User: What surface does the binder cover on this XRE family transcriptional regulator from Burkholderiaceae?

Target: MLPTTRKKLRGKKEEIGAEYPLAIAMALKEELGGSRQTIKKLARWTGASERTVQNWLGGVRGPSGPHLVALAKHSPAVHFAYLSMTGRADGPTSDVNASVALLREALALLTACRLS

Starting binder: SIKAFIRYIETLIREAKAVQRAVKAMLARLEARPSSPEVEEAFNTYSIADSKLQIAITILEPTLRELKAQ

Computed backbone of the complex, before any changes:
């Protein structure tokens, strides 16, 4: 019997229903924080109520499709989170990620070197 | 925004080039020192770091140009 007609599930962070609200919340908080000014800004960007925005920041609910588009237009962190979740991180974003990895490796080599 | 992404890439390039200049200066100093296992290991380490910095810059510059052309 040939194994498996289904992929193994990845960790809980990658489950669609459980991970999407948290990924968007993390992206928003890392870029903008969770202040009252942030809530008003996100409401303005999306046309959503402040209550809805609070649910996004808290990771309670993910944005609807139109709200996600509006967020990604204004937020590089949400744009990147979206691309990462879709698996379409090729092109400019993928090139930047590869470059950052190279820069980190170079810095690690330099900091490990005993000769100053 | 795309403008923020462009600014981020410009910052990465600028900082990578600044680090690369310092690395190249160190390589020149190591080259002038008497040979020893420690000096040769450091030279090799700095040379590898220089190569990684150059590759990153070589990727980032065309990426920046493409984004600005949009």
């Amino acid at each position: 019997m040939l194994p498996t007609t289904r992929k193994k599930l990845r960790g809980k962070k990658e489950e669609i229903g459980a991970e999407y609200p948290l990924a968007i919340a993390m992206a928003l908080k890392e870029e903008l924080g969770g202040s009252r000014q942030t809530i008003k800004k996100l409401a303005r960007w999306t046309g959503a109520s402040e209550r809805t925005v609070q649910n996004w920041l808290g990771g309670v609910r993910g944005p609807s499709g139109p709200h996600l588009v509006a967020l990604a237009k204004h937020s590089p962190a949400v744009h990147f989170a979206y691309l990462s979740m879709t698996g379409r991180a090729d092109g400019p974003t993928s090139d930047v990620n590869a470059s950052v990895a190279l820069l980190r490796e170079a810095l690690a080599l330099l900091t490990a070197c005993r000769l100053s | 925004s795309i403008k923020a992404f462009i600014r981020y890439i410009e910052t990465l390039i600028r900082e990578a080039k600044a680090v690369q200049r310092a690395v190249k200066a160190m390589l020149a100093r190591l080259e002038a020192r008497p040979s020893s296992p420690e000096v040769e290991e450091a030279f090799n380490t700095y040379s590898i770091a220089d190569s990684k910095l150059q590759i990153a810059i070589t990727i980032l510059e065309p990426t920046l140009r493409e984004l600005k052309a949009q």

Reply: It covers a largely hydrophobic helical stretch, from target P92 and V96 through L102 and A106 to L110 and C113. The binder's second helix runs along it, with help from the first. All structures and binding outcomes here are computed, not measured.

User: What does the first trial, L12V, A49K and I55Y, do to the starting parent?

Reply: It ranks far lower, with no reliable pose. In the parent, binder A49 sits against target A106 and L110, and I55 against L102, while L12 only grazes the target. A long, charged lysine probably suits that greasy spot poorly, though it is not tested alone.

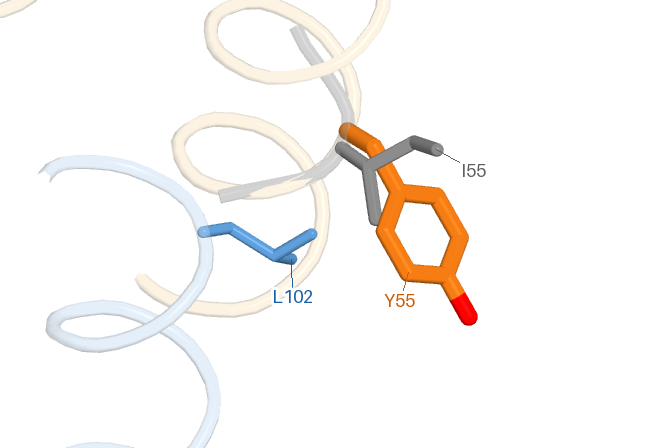
I55Y overlaid on the parent's pose near target L102, with old side chains gray, new ones orange and target residues blue. These views use one predicted model apiece and draw its polar contacts as dashes; the text follows the consensus of the predictions, so the two can differ.

User: And M26Q, Y46I and L60W?

Reply: Predicted binding is greatly reduced, and placement is uncertain. The parent's M26 has no steady contact, but Y46 covers target L110 and C113, and L60 meets V96 and S99. Losing the ring or forcing in tryptophan could spoil the fit.

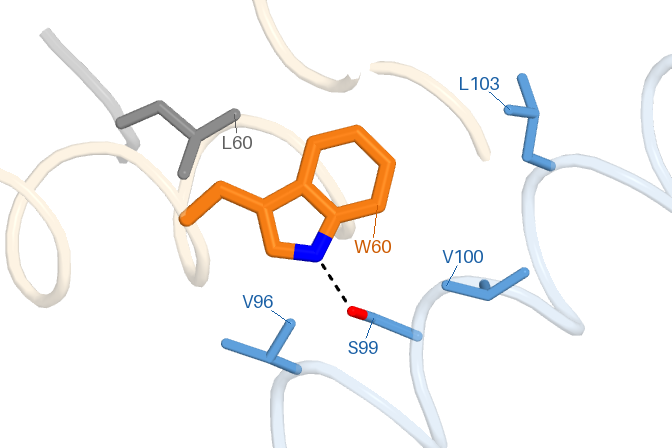
L60W with target V96, S99, V100 and L103.

User: What about V23M, A49I and T63V?

Reply: Predicted affinity decreases sharply, without a dependable pose. The parent's V23 and A49 both touch target L110, so enlarging both may crowd it. Valine also removes binder T63's hydroxyl near target P92.

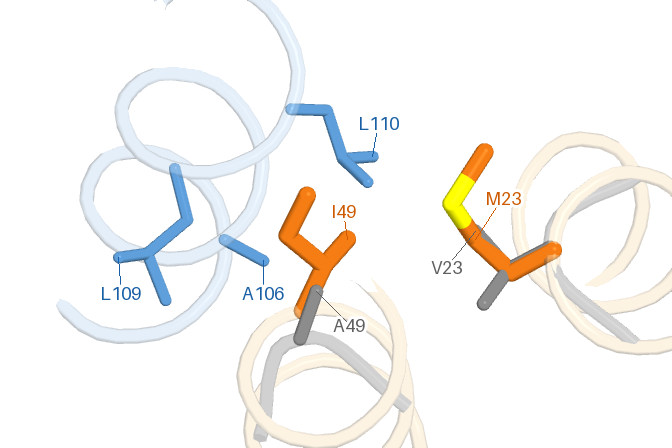
A49I and V23M overlaid on the parent's pose, by target A106, L109 and L110.

User: How do E38F and K52I fare?

Reply: The pair ranks lower. Binder F38 makes fuller contact with target L115, but I52 loses lysine's salt bridge to E105 and its contact with L109. Binder A49 also leaves target A106. Lysine seems useful for both its charge and its long carbon chain.

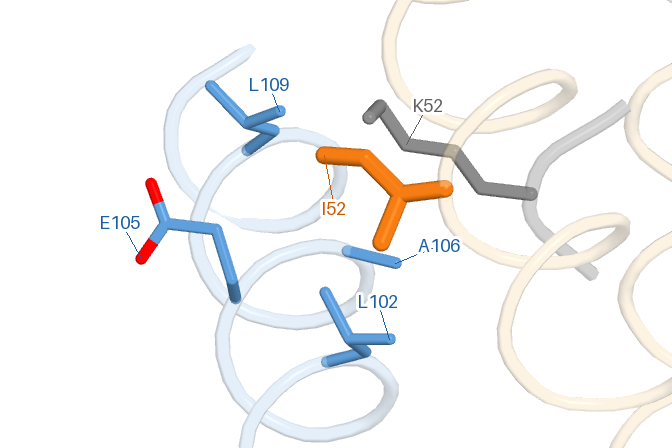
K52I among target L102, E105, A106 and L109.

User: Next, F5H, M26F and Y46W?

Reply: Predicted binding is reduced. Binder W46 keeps target L110 and C113, and position 26 still has no steady partner. Where binder F5 rests on target P92 and V96, histidine only brushes V96, a possible cost.

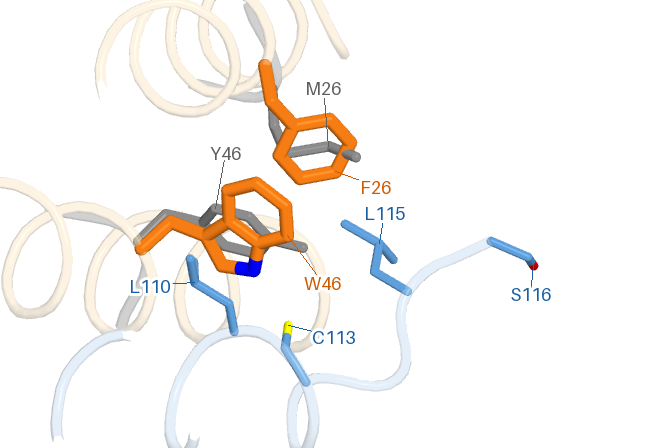
Y46W and M26F, with target L110, C113, L115 and S116.

User: And A49E with L60F?

Reply: This ranks far lower, and no convincing pose emerges. Glutamate would put a charge against target A106 and L110, and phenylalanine a rigid ring against V96 and S99. Either might be responsible.

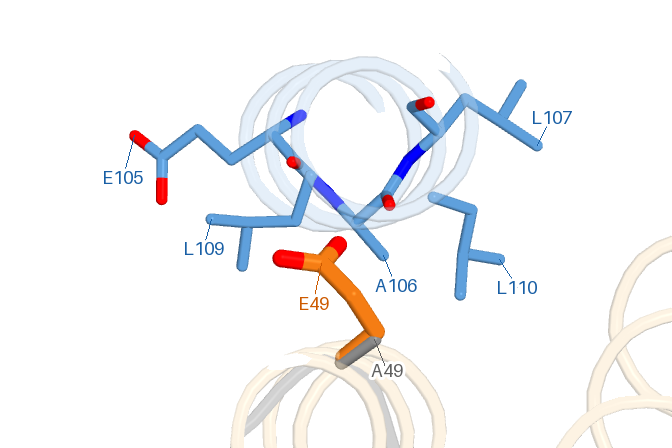
A49E overlaid on the parent's pose, near target A106, L109 and L110.

User: What happens with F5I and I48M?

Reply: Predicted affinity decreases. Binder M48 keeps target L109, but I5 gives up P92 and V96 without replacement, and binder A42 loses target L115. The thinner interface may explain it.

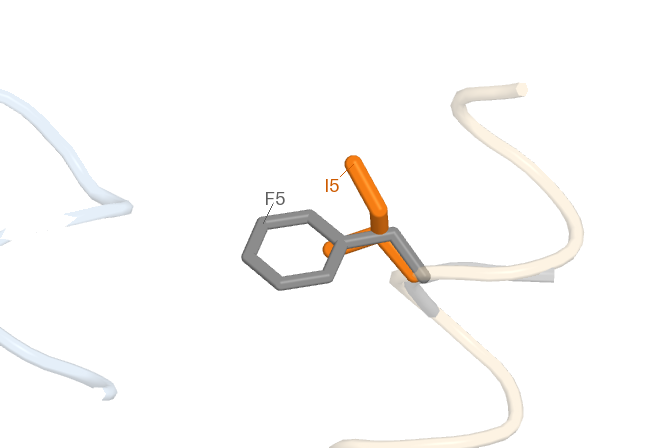
F5I, with the old binder overlaid on the new pose and no target residue near enough to draw.

User: How about Y46H, I48E and I59T?

Reply: Predicted binding is improved, making this the parent. All three become more polar yet keep their target partners: H46 has L110 and C113, E48 has L109, and T59 has D95. Threonine may be a better neighbor for that aspartate. Binder Y8 gains target P76 while binder A56 loses L102, and no single edit can be credited.

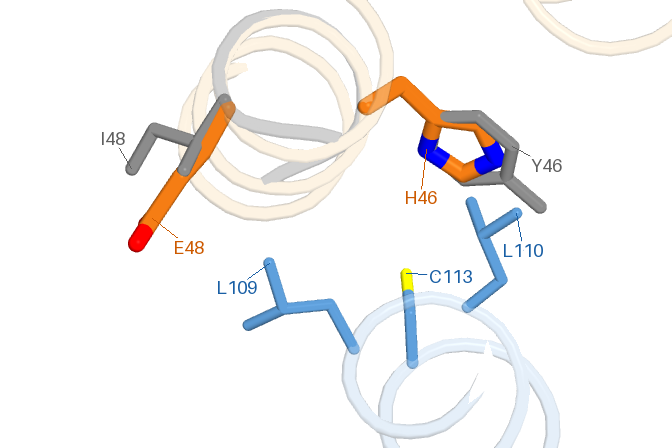
Y46H and I48E by target L109, L110 and C113, with the old binder overlaid on the new pose.

User: Then F5D and E15K?

Reply: The variant ranks higher, and both edits carry forward. Binder F5 touches target F80 and V96 in the parent; D5 keeps only F80. Binder K15 hydrogen-bonds to the backbone of target E30, where glutamate has no steady contact and could not donate such a bond. Binder Y8 adds target A77 and A56 regains L102, while binder A16 and L67 lose contacts. The new bond may help anchor the first helix.

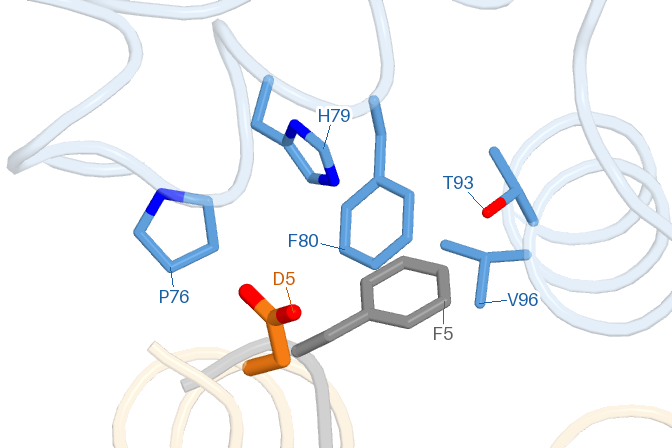
F5D with target P76, H79, F80 and V96.

User: What of L12F, L60S and E66V?

Reply: Predicted affinity decreases steeply, despite new contacts. Binder F12 spreads from target V100 to S99 and L103, V66 settles against P92, and S60 hydrogen-bonds to S99. However, position 60 loses target V96, binder Y8 loses E31, and T59 loses D95. Hydrogen bonding may not repay the lost hydrophobic contact.

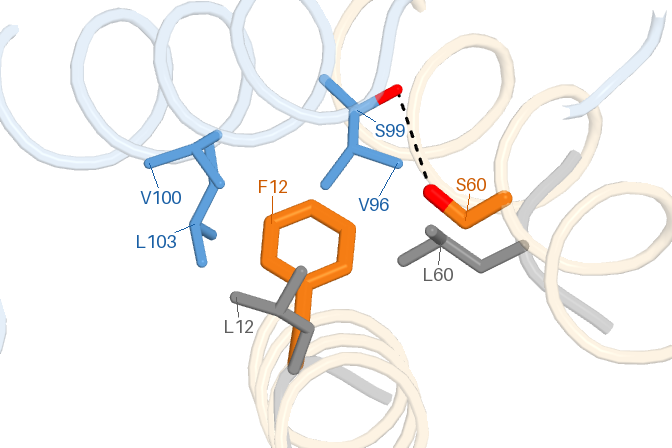
L12F and L60S beside target V96, S99, V100 and L103.

User: And D5F with L53V?

Reply: It ranks lower. The restored binder F5 reaches target P92 and V96 as well as F80, and position 53 trades target A106 for L103. Other contacts appear too, but binder Y8 loses target E31 and A56 loses L102. The contacts give no clear explanation.

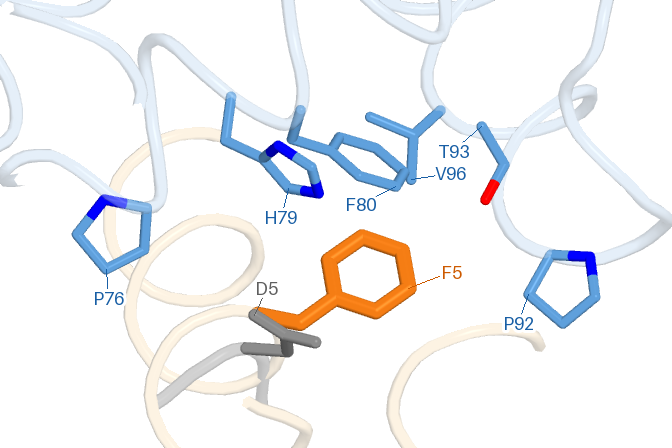
D5F with target F80, P92 and V96.

User: What do A4M, R33M and E40R do?

Reply: Predicted affinity increases, so this becomes the parent. Binder M4 lightly touches target K73 and H74 besides P76, which alanine already grazes. In the loop, M33 drops arginine's faint contacts, and position 40 has no steady partner either way. These small shifts do not explain the gain.

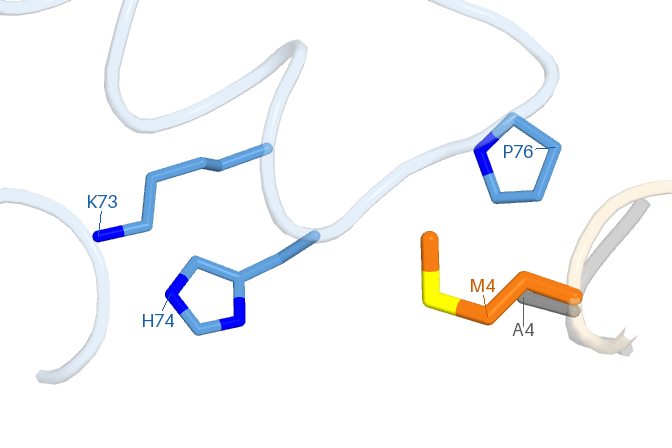
A4M near target K73, H74 and P76.

User: How about T45S, A49I and K52Y?

Reply: Predicted binding is much reduced. Binder S45 loses target L109, I49 trades A106 for L109, and Y52 keeps lysine's neighbors but not the E105 salt bridge. On the first helix, binder K15, V19 and V23 also lose contacts, suggesting the added bulk shifts the binder.

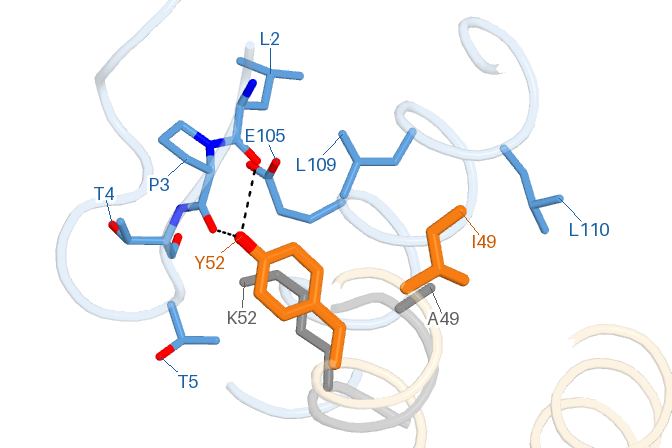
K52Y and A49I, with target E105, L109 and L110.

User: And Y8W, L12A and A49F?

Reply: The trio ranks far lower, with no trustworthy pose. The parent's Y8 nestles among target E31, P76, A77 and F80, while L12 makes only light contact. Tryptophan may overfill that niche, and phenylalanine may crowd target A106 and L110.

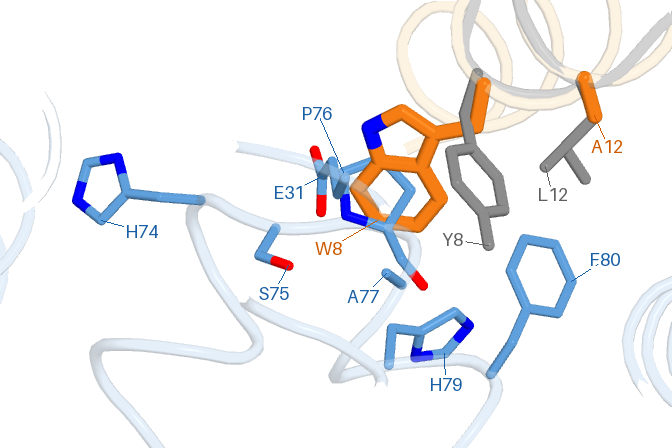
Y8W and L12A overlaid on the parent's pose, near target E31, P76, A77 and F80.

User: What about Y8G, E48W and L60K?

Reply: Predicted binding is severely reduced, and the pose is unresolved. Glycine removes the binder's tyrosine ring and can destabilize a helix. Tryptophan would add bulk by target L109, and lysine a charge by V96. Their effects cannot be separated.

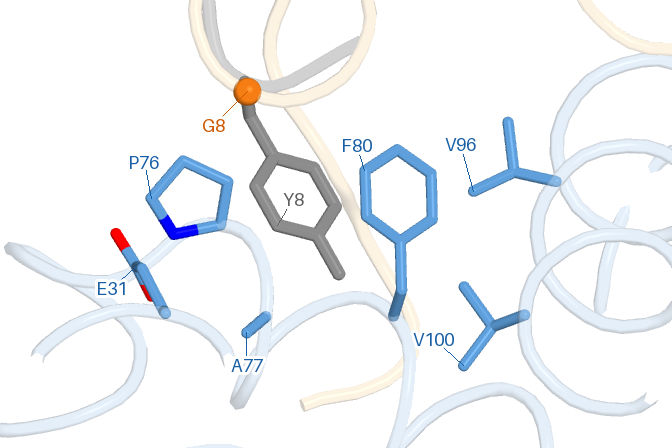
Y8G overlaid on the parent's pose, by target E31, P76, A77 and F80.

User: And D5W with L53I?

Reply: Predicted affinity decreases greatly. Binder W5 adds target P76 and H79 to F80, and I53 adds L103 to A106. Yet binder K15 loses its bond to target E30, and A56 loses L102. Local gains may be disturbing the wider fit.

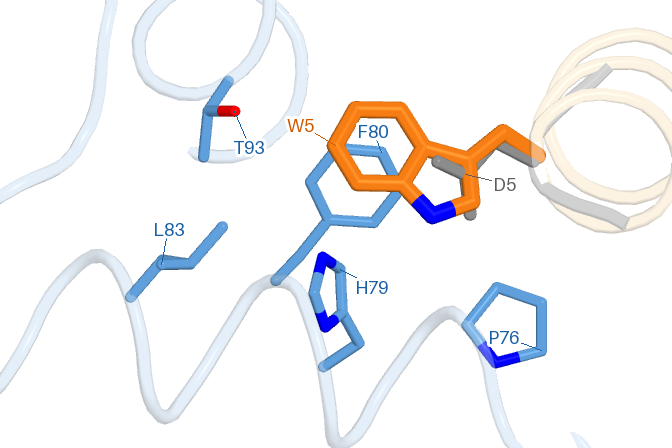
D5W beside target P76, H79 and F80.

User: Which design comes out best, and what does this target want?

Reply: The best carries A4M, F5D, E15K, R33M, E40R, Y46H, I48E and I59T. It ranks far higher than the start, with a confidently predicted interface.

Final binder: SIKMDIRYIETLIRKAKAVQRAVKAMLARLEAMPSSPEVREAFNTHSEADSKLQIAITTLEPTLRELKAQ

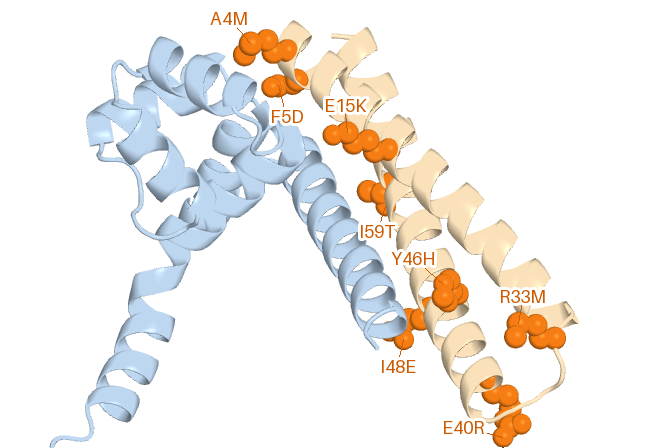
The final complex, target pale blue and binder pale orange, with changed side chains as orange spheres.

Because the edits come in groups, preferences at single positions are inferences. On the binder's second helix, the predictions favor small A49 against target A106 and L110, K52 pairing with E105, L53 by A106, and aliphatic L60 against V96 and S99. Polar H46, E48 and T59 are accommodated alongside these.

On the first helix, they favor Y8 among target E31, P76, A77 and F80, and D5 by F80 together with K15 bonding to the E30 backbone. Binder V19 and V23 supply compact hydrophobic contacts with target L107 and L110.

The predictions disfavor bulk or charge at binder position 49, losing the K52 salt bridge, and replacing Y8, L53 or L60 with the residues tried. They also caution against adding large hydrophobic side chains for local contact at the expense of the fit along both helices.